Designing a minibinder against Listeria protein lmo1058

The target is lmo1058, a small bacterial protein of the UPF0223 family. The site of interest combines its N-terminal loop, where backbone groups are available for hydrogen bonding, with the helix that follows.

Target sequence: MEYSYPLNPDWTTEEMTIVVQFLEAIERAYEKGIDTLELKEKYRAFKQVVPAKGEEKRIGIDFEKASGYSAYKVMQLVKNATTSKIKMQP

The starting design is a helical minibinder of 92 residues: MEEKFLKVLKAMAQFIVENRGMDLAKFKRKSVDKFMLQTKDLSLEEIKEVLELYIEYLKEQYGKTGSPEEKRVYLEAITAAIEAFLEVLAAQ

Predicted structure:
């Protein structure tokens, strides 16, 4: 199913790209798996664009409504990860 | 601005006018394909330049329109432009 990323028109093009790259990393975590360091790096960049926790939650909820993928659950798994790859269970 | 960038911008603006009545998911997919087609002969640096110009045009249109329906079209076009650019990066 195709869906749209929850973008803020106040972001610069670079900021939008960073946010989409993070959300695509979340997709990869569910679909094929993603390198743990890559995901951490994408999240770090995302947090520079979206430092406020409230906005981060809103983006994650909007993205989960659209895609079915939970950025929150992925990042909880990363927090506890000791493996080189993150793959979310079905 | 350079004629090659202006050509891309005019084509994308015309595409939006011609297709803004279609289903938004279909519009986004076609917009990605259209941007990729219009930039197929440009270098990565040229694509970065025209992307910036196109995004600024789209943001301007988003801010000018009072119609919620038209605002959704311009947001979708912005999303499609970013997705197309990421596809270009992946192909490098």
């Amino acid at each position: 199913m195709e869906y749209s990323y929850p973008l803020n028109p106040d972001w610069t093009t670079e900021e939008m790209t960073i946010v989409v790259q993070f959300l695509e990393a979340i997709e990869r975590a569910y679909e094929k798996g993603i390198d743990t360091l890559e995901l951490k790096e994408k999240y770090r960049a995302f947090k520079q664009v979206v430092p406020a926790k409230g906005e981060e939650k809103r983006i994650g909820i909007d993205f989960e409504k659209a895609s079915g993928y939970s950025a929150y659950k992925v990042m909880q798994l990363v927090k506890n990860a000791t493996t080189s790859k993150i793959k979310m269970q079905p | 601005m350079e004629e090659k960038f202006l050509k891309v911008l005019k084509a994308m603006a015309q595409f939006i006018v011609e297709n803004r009545g279609m289903d938004l998911a279909k519009f986004k997919r076609k917009s990605v394909d259209k941007f990729m087609l219009q930039t197929k002969d440009l270098s990565l640096e040229e694509i970065k330049e025209v992307l910036e110009l196109y995004i600024e045009y789209l943001k301007e249109q988003y801010g000018k329109t009072g119609s919620p329906e038209e605002k959704r079209v311009y947001l979708e076009a912005i999303t499609a432009a970013i997705e197309a650019f990421l596809e270009v990066l992946a192909a490098q």

At the outset, binder helix 2 meets target Glu2 and Tyr3, and helix 3 meets target Pro9, Trp11 and Thr13. Helix 4 runs from the loop across target Met16, Val20 and Gln21. All structures and outcomes here come from computer prediction rather than measurement, and real binding may differ. Each round alters the parent sequence, meaning the best design so far. Residues belong to the binder unless labelled as the target's.

1. Lys28Trp replaces a helix 2 lysine that hydrogen bonds to the backbone of target Tyr3. The swap is predicted to be damaging. Tryptophan finds no lasting contact, probably because its rigid ring cannot deliver a hydrogen bond donor to the loop as the flexible lysine does.

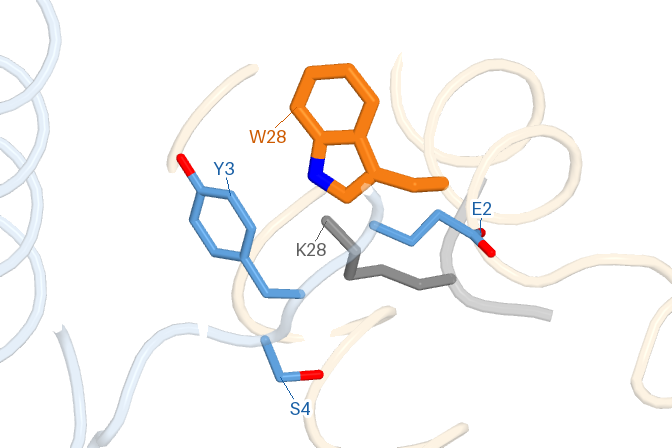
Lys28Trp is shown with the old side chain in gray, the new one in orange, and target Glu2, Tyr3 and Ser4 in blue. These views use one predicted model apiece and draw its polar contacts as dashes; only those that persist from model to model count as bonds in the text.

2. Arg29Pro/Glu52Asp/Glu83Arg/Leu86Met changes residues that touch, respectively, target Glu2, Thr13, Tyr5, and the pair Val20 and Gln21. Predicted affinity is lower. Arg83 gains salt bridges to target Glu24 and Glu27, but the binder shifts, Pro29 loses contact, and Lys28 and Glu76 give up their hydrogen bonds to the loop. Proline may distort helix 2, although the swaps cannot be judged separately here.

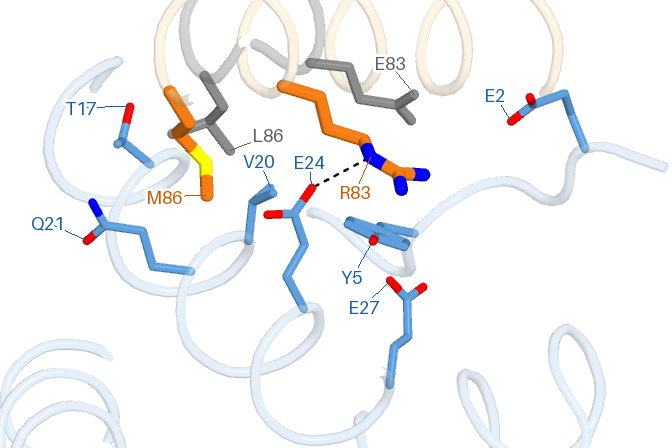
Leu86Met and Glu83Arg appear with target Tyr5, Val20, Gln21, Glu24 and Glu27.

3. Glu83Lys reverses the charge of a helix 4 residue resting against target Tyr5. This is expected to enhance affinity greatly, and the variant becomes the parent sequence. Lys83 hydrogen bonds to target Tyr5 and forms a salt bridge with target Glu24, while Ala25 and Glu76 gain packing on the loop. The likely reason is that a positive charge suits this acidic neighbourhood, which would repel glutamate.

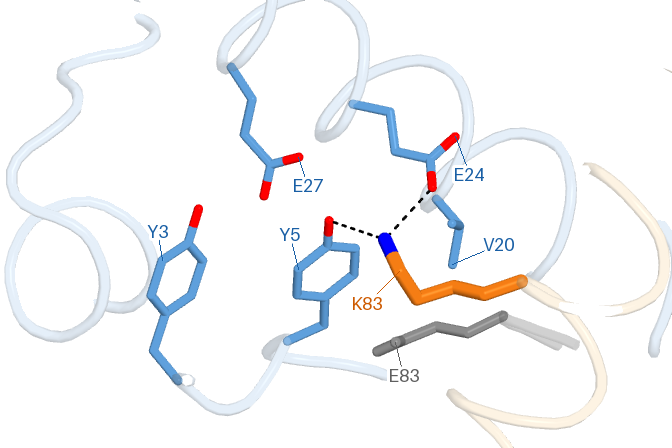
Glu83Lys is drawn with target Tyr5, Glu24 and Glu27.

4. Ile55Arg alters a helix 3 residue that lies against target Thr13. The modelled interaction gets weaker. Arginine hydrogen bonds to target Thr13 and the backbone of target Trp11, but Lys59 loses its own bond to that backbone. The two positive side chains appear to compete for one spot, so a new bond need not be a net gain.

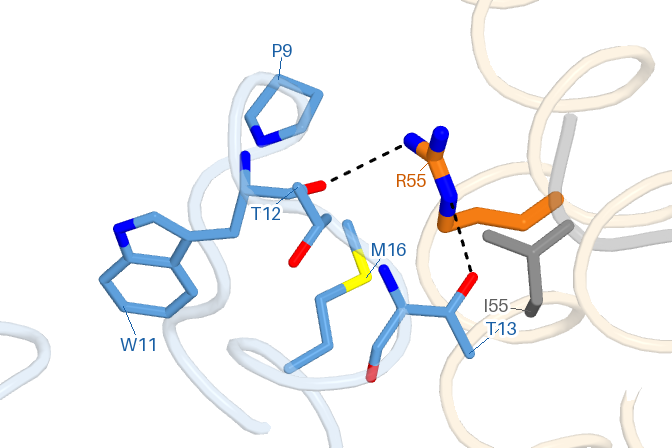
Ile55Arg is shown beside target Trp11, Thr12 and Thr13.

5. Ala25Asn/Ile82Tyr/Lys83Asn/Leu86Thr changes an alanine next to target Glu2, the newly installed lysine, and two hydrophobic residues covering target Met16, Thr17, Val20 and Gln21. Predicted affinity is much lower. The binder can no longer be placed reliably, so its new contacts are unknown. Disturbing the hydrophobic patch while removing the positive charge is a plausible cause.

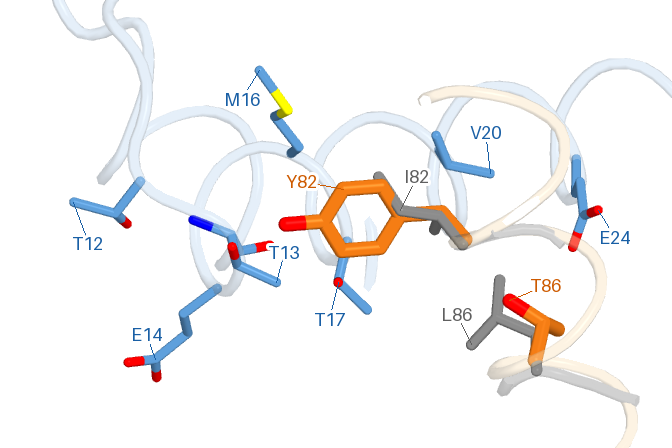
Ile82Tyr and Leu86Thr are overlaid on the parent's pose, with target Met16, Thr17 and Val20.

6. Leu86Met, now on its own, replaces the leucine lying on target Val20 and Gln21. It is predicted to be severely damaging. Methionine keeps both contacts and also reaches target Glu24, so the contacts do not explain the result. Perhaps leucine's compact, branched shape fits this surface better than a flexible chain.

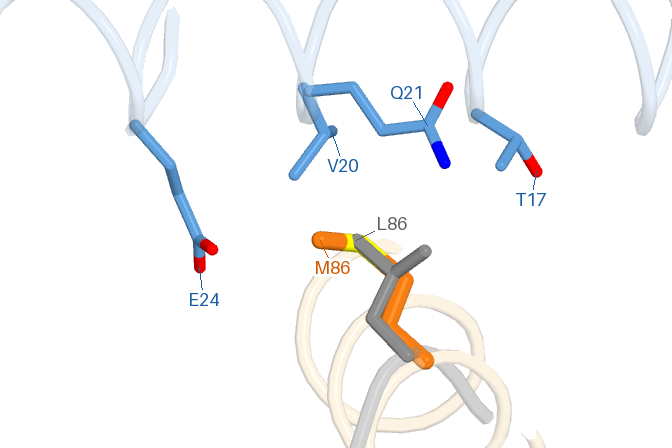
Leu86Met appears with target Thr17, Val20, Gln21 and Glu24.

7. Leu75Ser puts a small polar residue in place of a helix 4 leucine that only grazes target Leu7. The swap is expected to reduce affinity. Serine makes no persistent contact, and Tyr62 loses its hold on target Pro9, although Lys83 gains packing on target Tyr5. Leucine may help by supporting its neighbours at the interface.

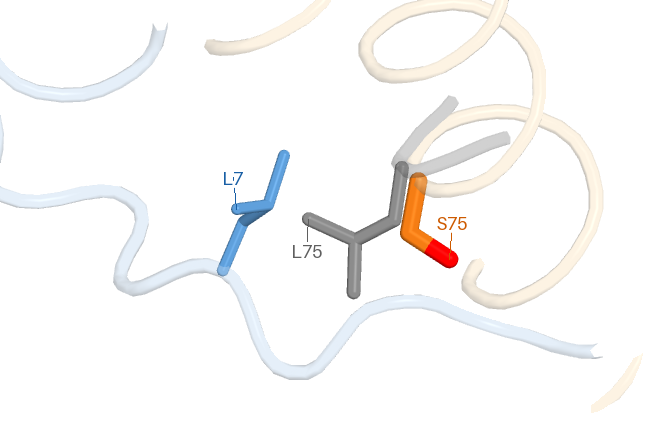
Leu75Ser is shown with target Leu7.

8. Thr79Arg lengthens a helix 4 side chain that sits against target Tyr5. The modelled interaction gets far weaker. Arginine touches target Ser4, Tyr5 and Leu7 and bonds to the loop backbone, but Ala25 and Lys28 lose interactions with target Glu2, and Glu76 stops packing on target Ser4. Its bulk probably pushes the loop away from these other partners.

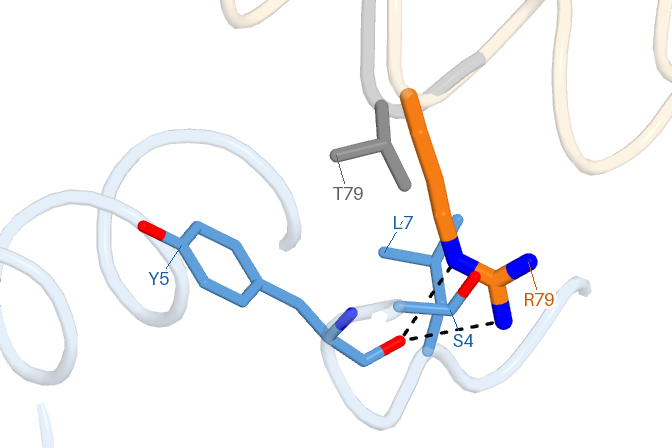
Thr79Arg is drawn with target Ser4, Tyr5 and Leu7.

9. Glu76Val replaces a helix 4 glutamate that both touches and hydrogen bonds to target Ser4. Predicted affinity is lower. Valine retains the packing without the bond. It may be too short to offer anything in exchange, and its branching near the backbone is generally less suited to a helix.

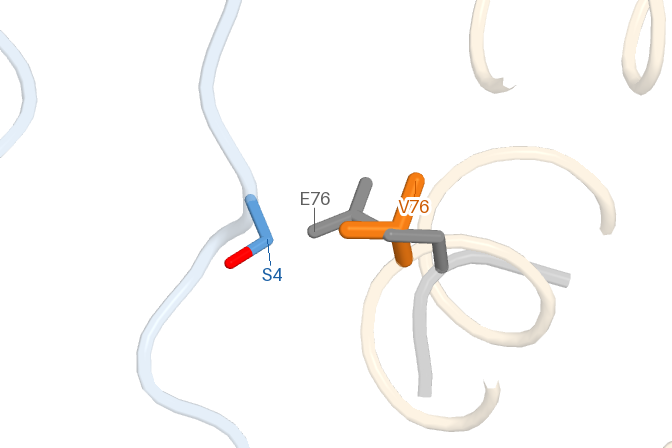
Glu76Val appears beside target Ser4.

10. Phe85Leu/Leu89Arg changes two residues near the end of helix 4, neither in regular contact with the target. The pair is predicted to be advantageous and enters the parent sequence. Arg89 forms a salt bridge with target Glu14, and Leu85 brushes target Thr13 and Thr17. Elsewhere, Glu56 gains a hydrogen bond to target Thr13, while Lys83 loses its bridge to target Glu24. The new charge pair is an attractive explanation, but neither swap is tested alone.

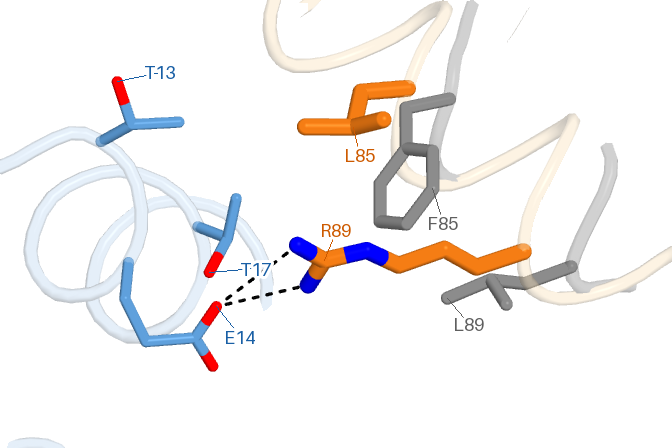
Leu89Arg and Phe85Leu are shown with target Thr13, Glu14 and Thr17.

11. Leu86Arg introduces a charge where leucine now covers target Thr17, Val20 and Gln21. This is expected to reduce affinity sharply. Arginine makes a salt bridge with target Glu24 but leaves target Val20. An exposed charge pair seems a poor substitute for well-fitted hydrophobic packing.

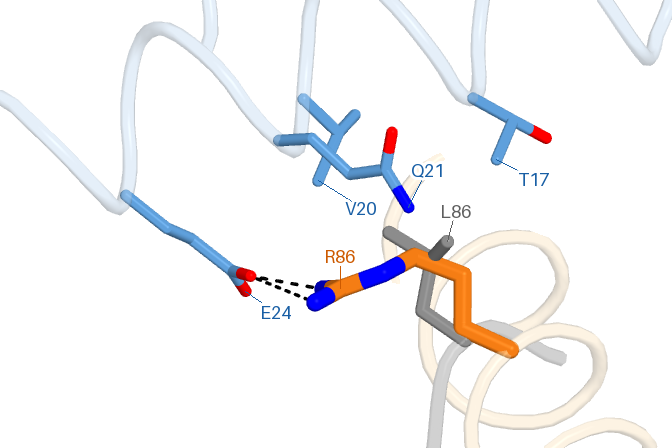
Leu86Arg is drawn with target Thr17, Val20, Gln21 and Glu24.

12. Ile55Val/Leu85Tyr/Leu86Glu/Ala91Glu alters the isoleucine on target Thr13, a leucine that skims the target helix, the leucine over target Val20, and an alanine outside the interface. Predicted affinity is far lower. Val55 keeps its contact, while Tyr85 and Glu91 have no stable partner. Glu86 hydrogen bonds to target Gln21 but abandons target Thr17 and Val20, which the single swaps at this position suggest is an important part of the loss.

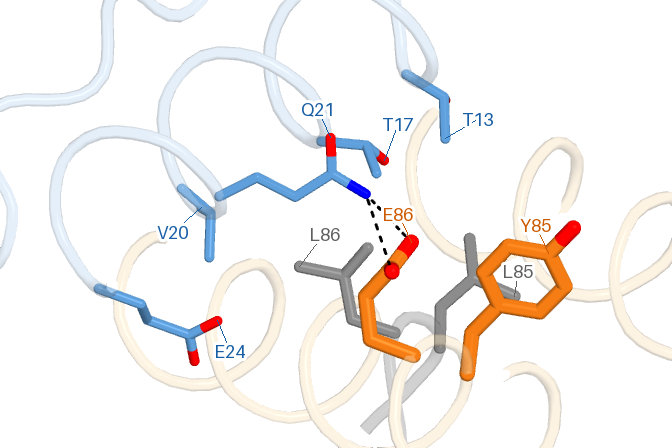
Leu86Glu and Leu85Tyr appear with target Thr13, Thr17, Val20 and Gln21.

13. Lys28Asn/Arg89Asn replaces the lysine bonded to the backbone of target Tyr3 and the arginine paired with target Glu14. Together the swaps are predicted to be highly damaging. Neither asparagine holds a contact, and Leu86 slips off target Val20. Short, neutral side chains presumably cannot secure these two ends of the interface, though the share of each is unknown.

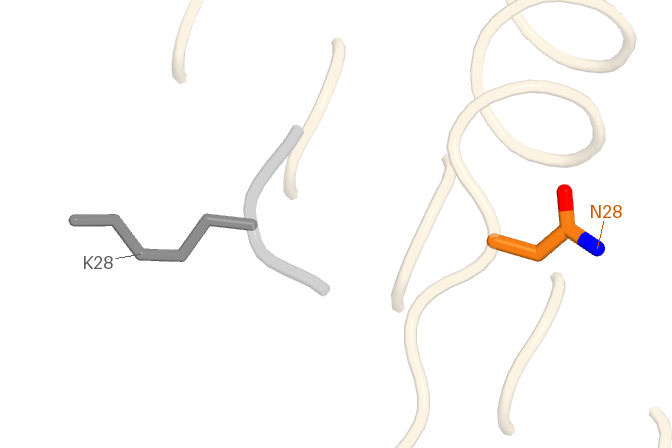
Lys28Asn is shown with the old binder overlaid on the new pose and no target residue near enough to draw.

14. Val32Gln/Ile55Val/Glu76Met/Ile78Leu changes a helix 2 valine with no regular partner and residues touching target Thr13, Ser4 and Met16, respectively. The modelled interaction gets stronger, and all four swaps pass into the parent sequence. Met76 lies against target Tyr3 and Ser4, Leu78 spans target Leu7 and Met16, and nearby Leu75 settles onto the loop. Val55 stays on target Thr13, and Gln32 remains free of the target. Broader nonpolar packing on the loop may outweigh the lost Glu76 hydrogen bond, but no single swap can take the credit.

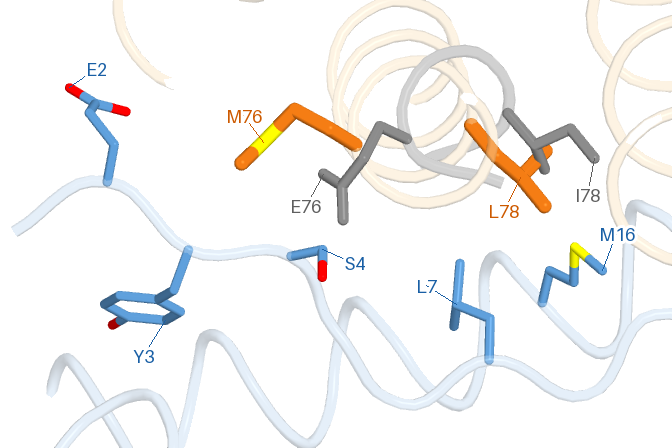
Glu76Met and Ile78Leu are drawn with target Tyr3, Ser4, Leu7 and Met16.

15. Tyr62Met/Ile82Leu/Leu85Val/Leu86Phe replaces the tyrosine on target Pro9 and three residues facing the target helix between its Thr13 and Gln21. The set is expected to reduce affinity greatly. No dependable arrangement of the complex emerges. Since all the replacements are hydrophobic, side-chain shape probably matters here as well as nonpolar character.

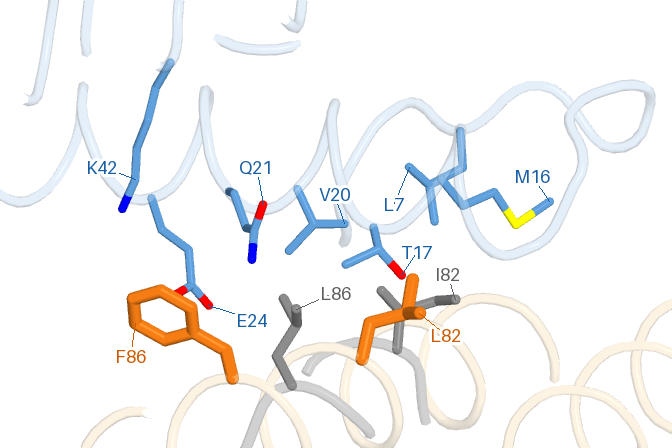
Ile82Leu and Leu86Phe appear with target Met16, Thr17, Val20 and Gln21.

16. Ala80Gly removes a helix 4 methyl group that has no sustained contact with the target. The swap is predicted to be tolerated, with essentially no change, and the parent sequence keeps alanine. Glycine makes no contact either, and any added flexibility seems to cost little.

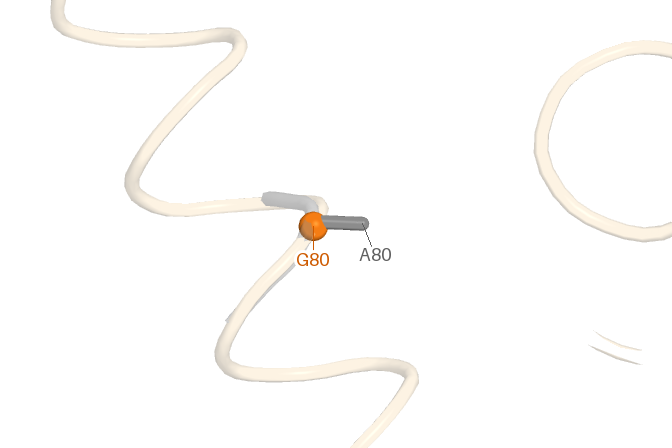
Ala80Gly is shown with no target residue close enough to draw.

17. Val55Leu/Lys59Met/Leu86Glu/Arg89Lys alters the valine on target Thr13, the lysine at target Trp11 and Met16, the leucine over target Val20, and the arginine paired with target Glu14. Predicted affinity is much lower. The binder's position becomes too uncertain to read contacts. Methionine cannot donate lysine's hydrogen bond, and glutamate puts charge on a nonpolar patch, so both may contribute.

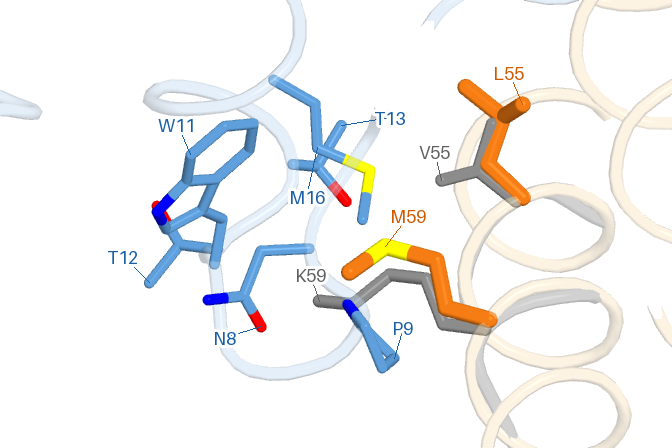
Lys59Met and Val55Leu are overlaid on the parent's pose, with target Trp11, Thr13 and Met16.

18. Gln14Arg/Leu75Lys/Thr79Asp/Leu86Arg introduces four charges. Gln14, in helix 1, has no regular target partner, Leu75 touches target Ser4 and Leu7, Thr79 bonds to the backbone of target Tyr5, and Leu86 covers target Val20. The modelled interaction gets far weaker, and no trustworthy placement is found. Burying charges at three closely packed positions is a likely cause, and Leu86Arg alone is already predicted to be very damaging.

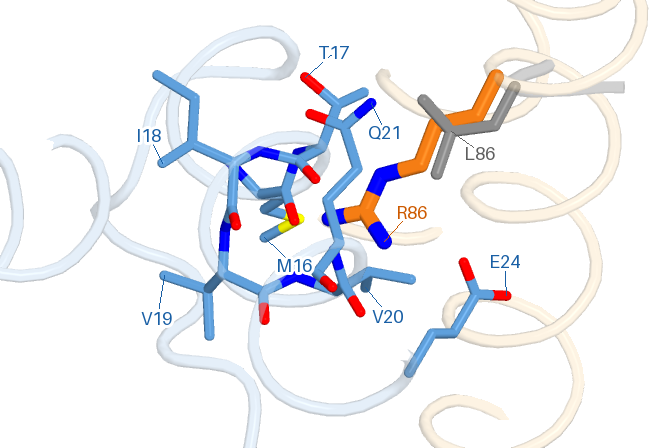
Leu86Arg is overlaid on the parent's pose, with target Thr17, Val20, Gln21 and Glu24.

The best design overall comes from round 14 and carries Val32Gln/Ile55Val/Glu76Met/Ile78Leu/Glu83Lys/Phe85Leu/Leu89Arg. Its predicted affinity is far higher than that of the starting design, and its interface is modelled with confidence.

Final sequence: MEEKFLKVLKAMAQFIVENRGMDLAKFKRKSQDKFMLQTKDLSLEEIKEVLELYVEYLKEQYGKTGSPEEKRVYLMALTAAIKALLEVRAAQ

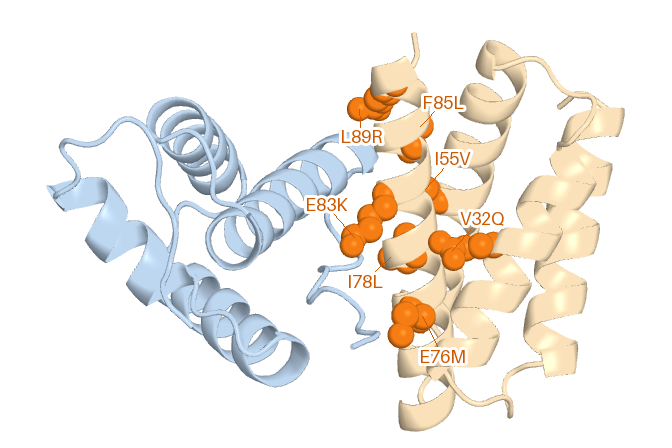
The final complex has the target in pale blue, the binder in pale orange, and side chains that differ from the start as orange spheres.

The predictions favor a binder whose helix 4 lays aliphatic side chains along the target helix, with Leu78, Ile82 and Leu86 together covering target Met16, Thr17, Val20 and Gln21. The evidence is clearest for leucine at 86: every variant that replaces it has lower predicted affinity, even when the only change is to methionine. Against the target loop, the favored design uses nonpolar Tyr62, Leu75 and Met76, plus a small threonine at 79 that bonds to the backbone.

Around this centre, the predictions favor long, positive side chains. Lys83, beside target Tyr5 and Glu24, is the one gain traced to a single swap. Arg89 pairs with target Glu14, Lys28 pairs with target Glu2, and Lys59 bonds to the backbone of target Trp11. Nearby, target Thr13 is met by Glu56 and a compact aliphatic residue at 55.

The changes to avoid, by the same predictions, are glutamate at 83, tryptophan at 28, serine at 75, valine at 76, and arginine at 55, 79 or 86. Each of those arginines makes a new polar interaction while displacing an existing contact, so a swap is best judged by what the whole interface keeps.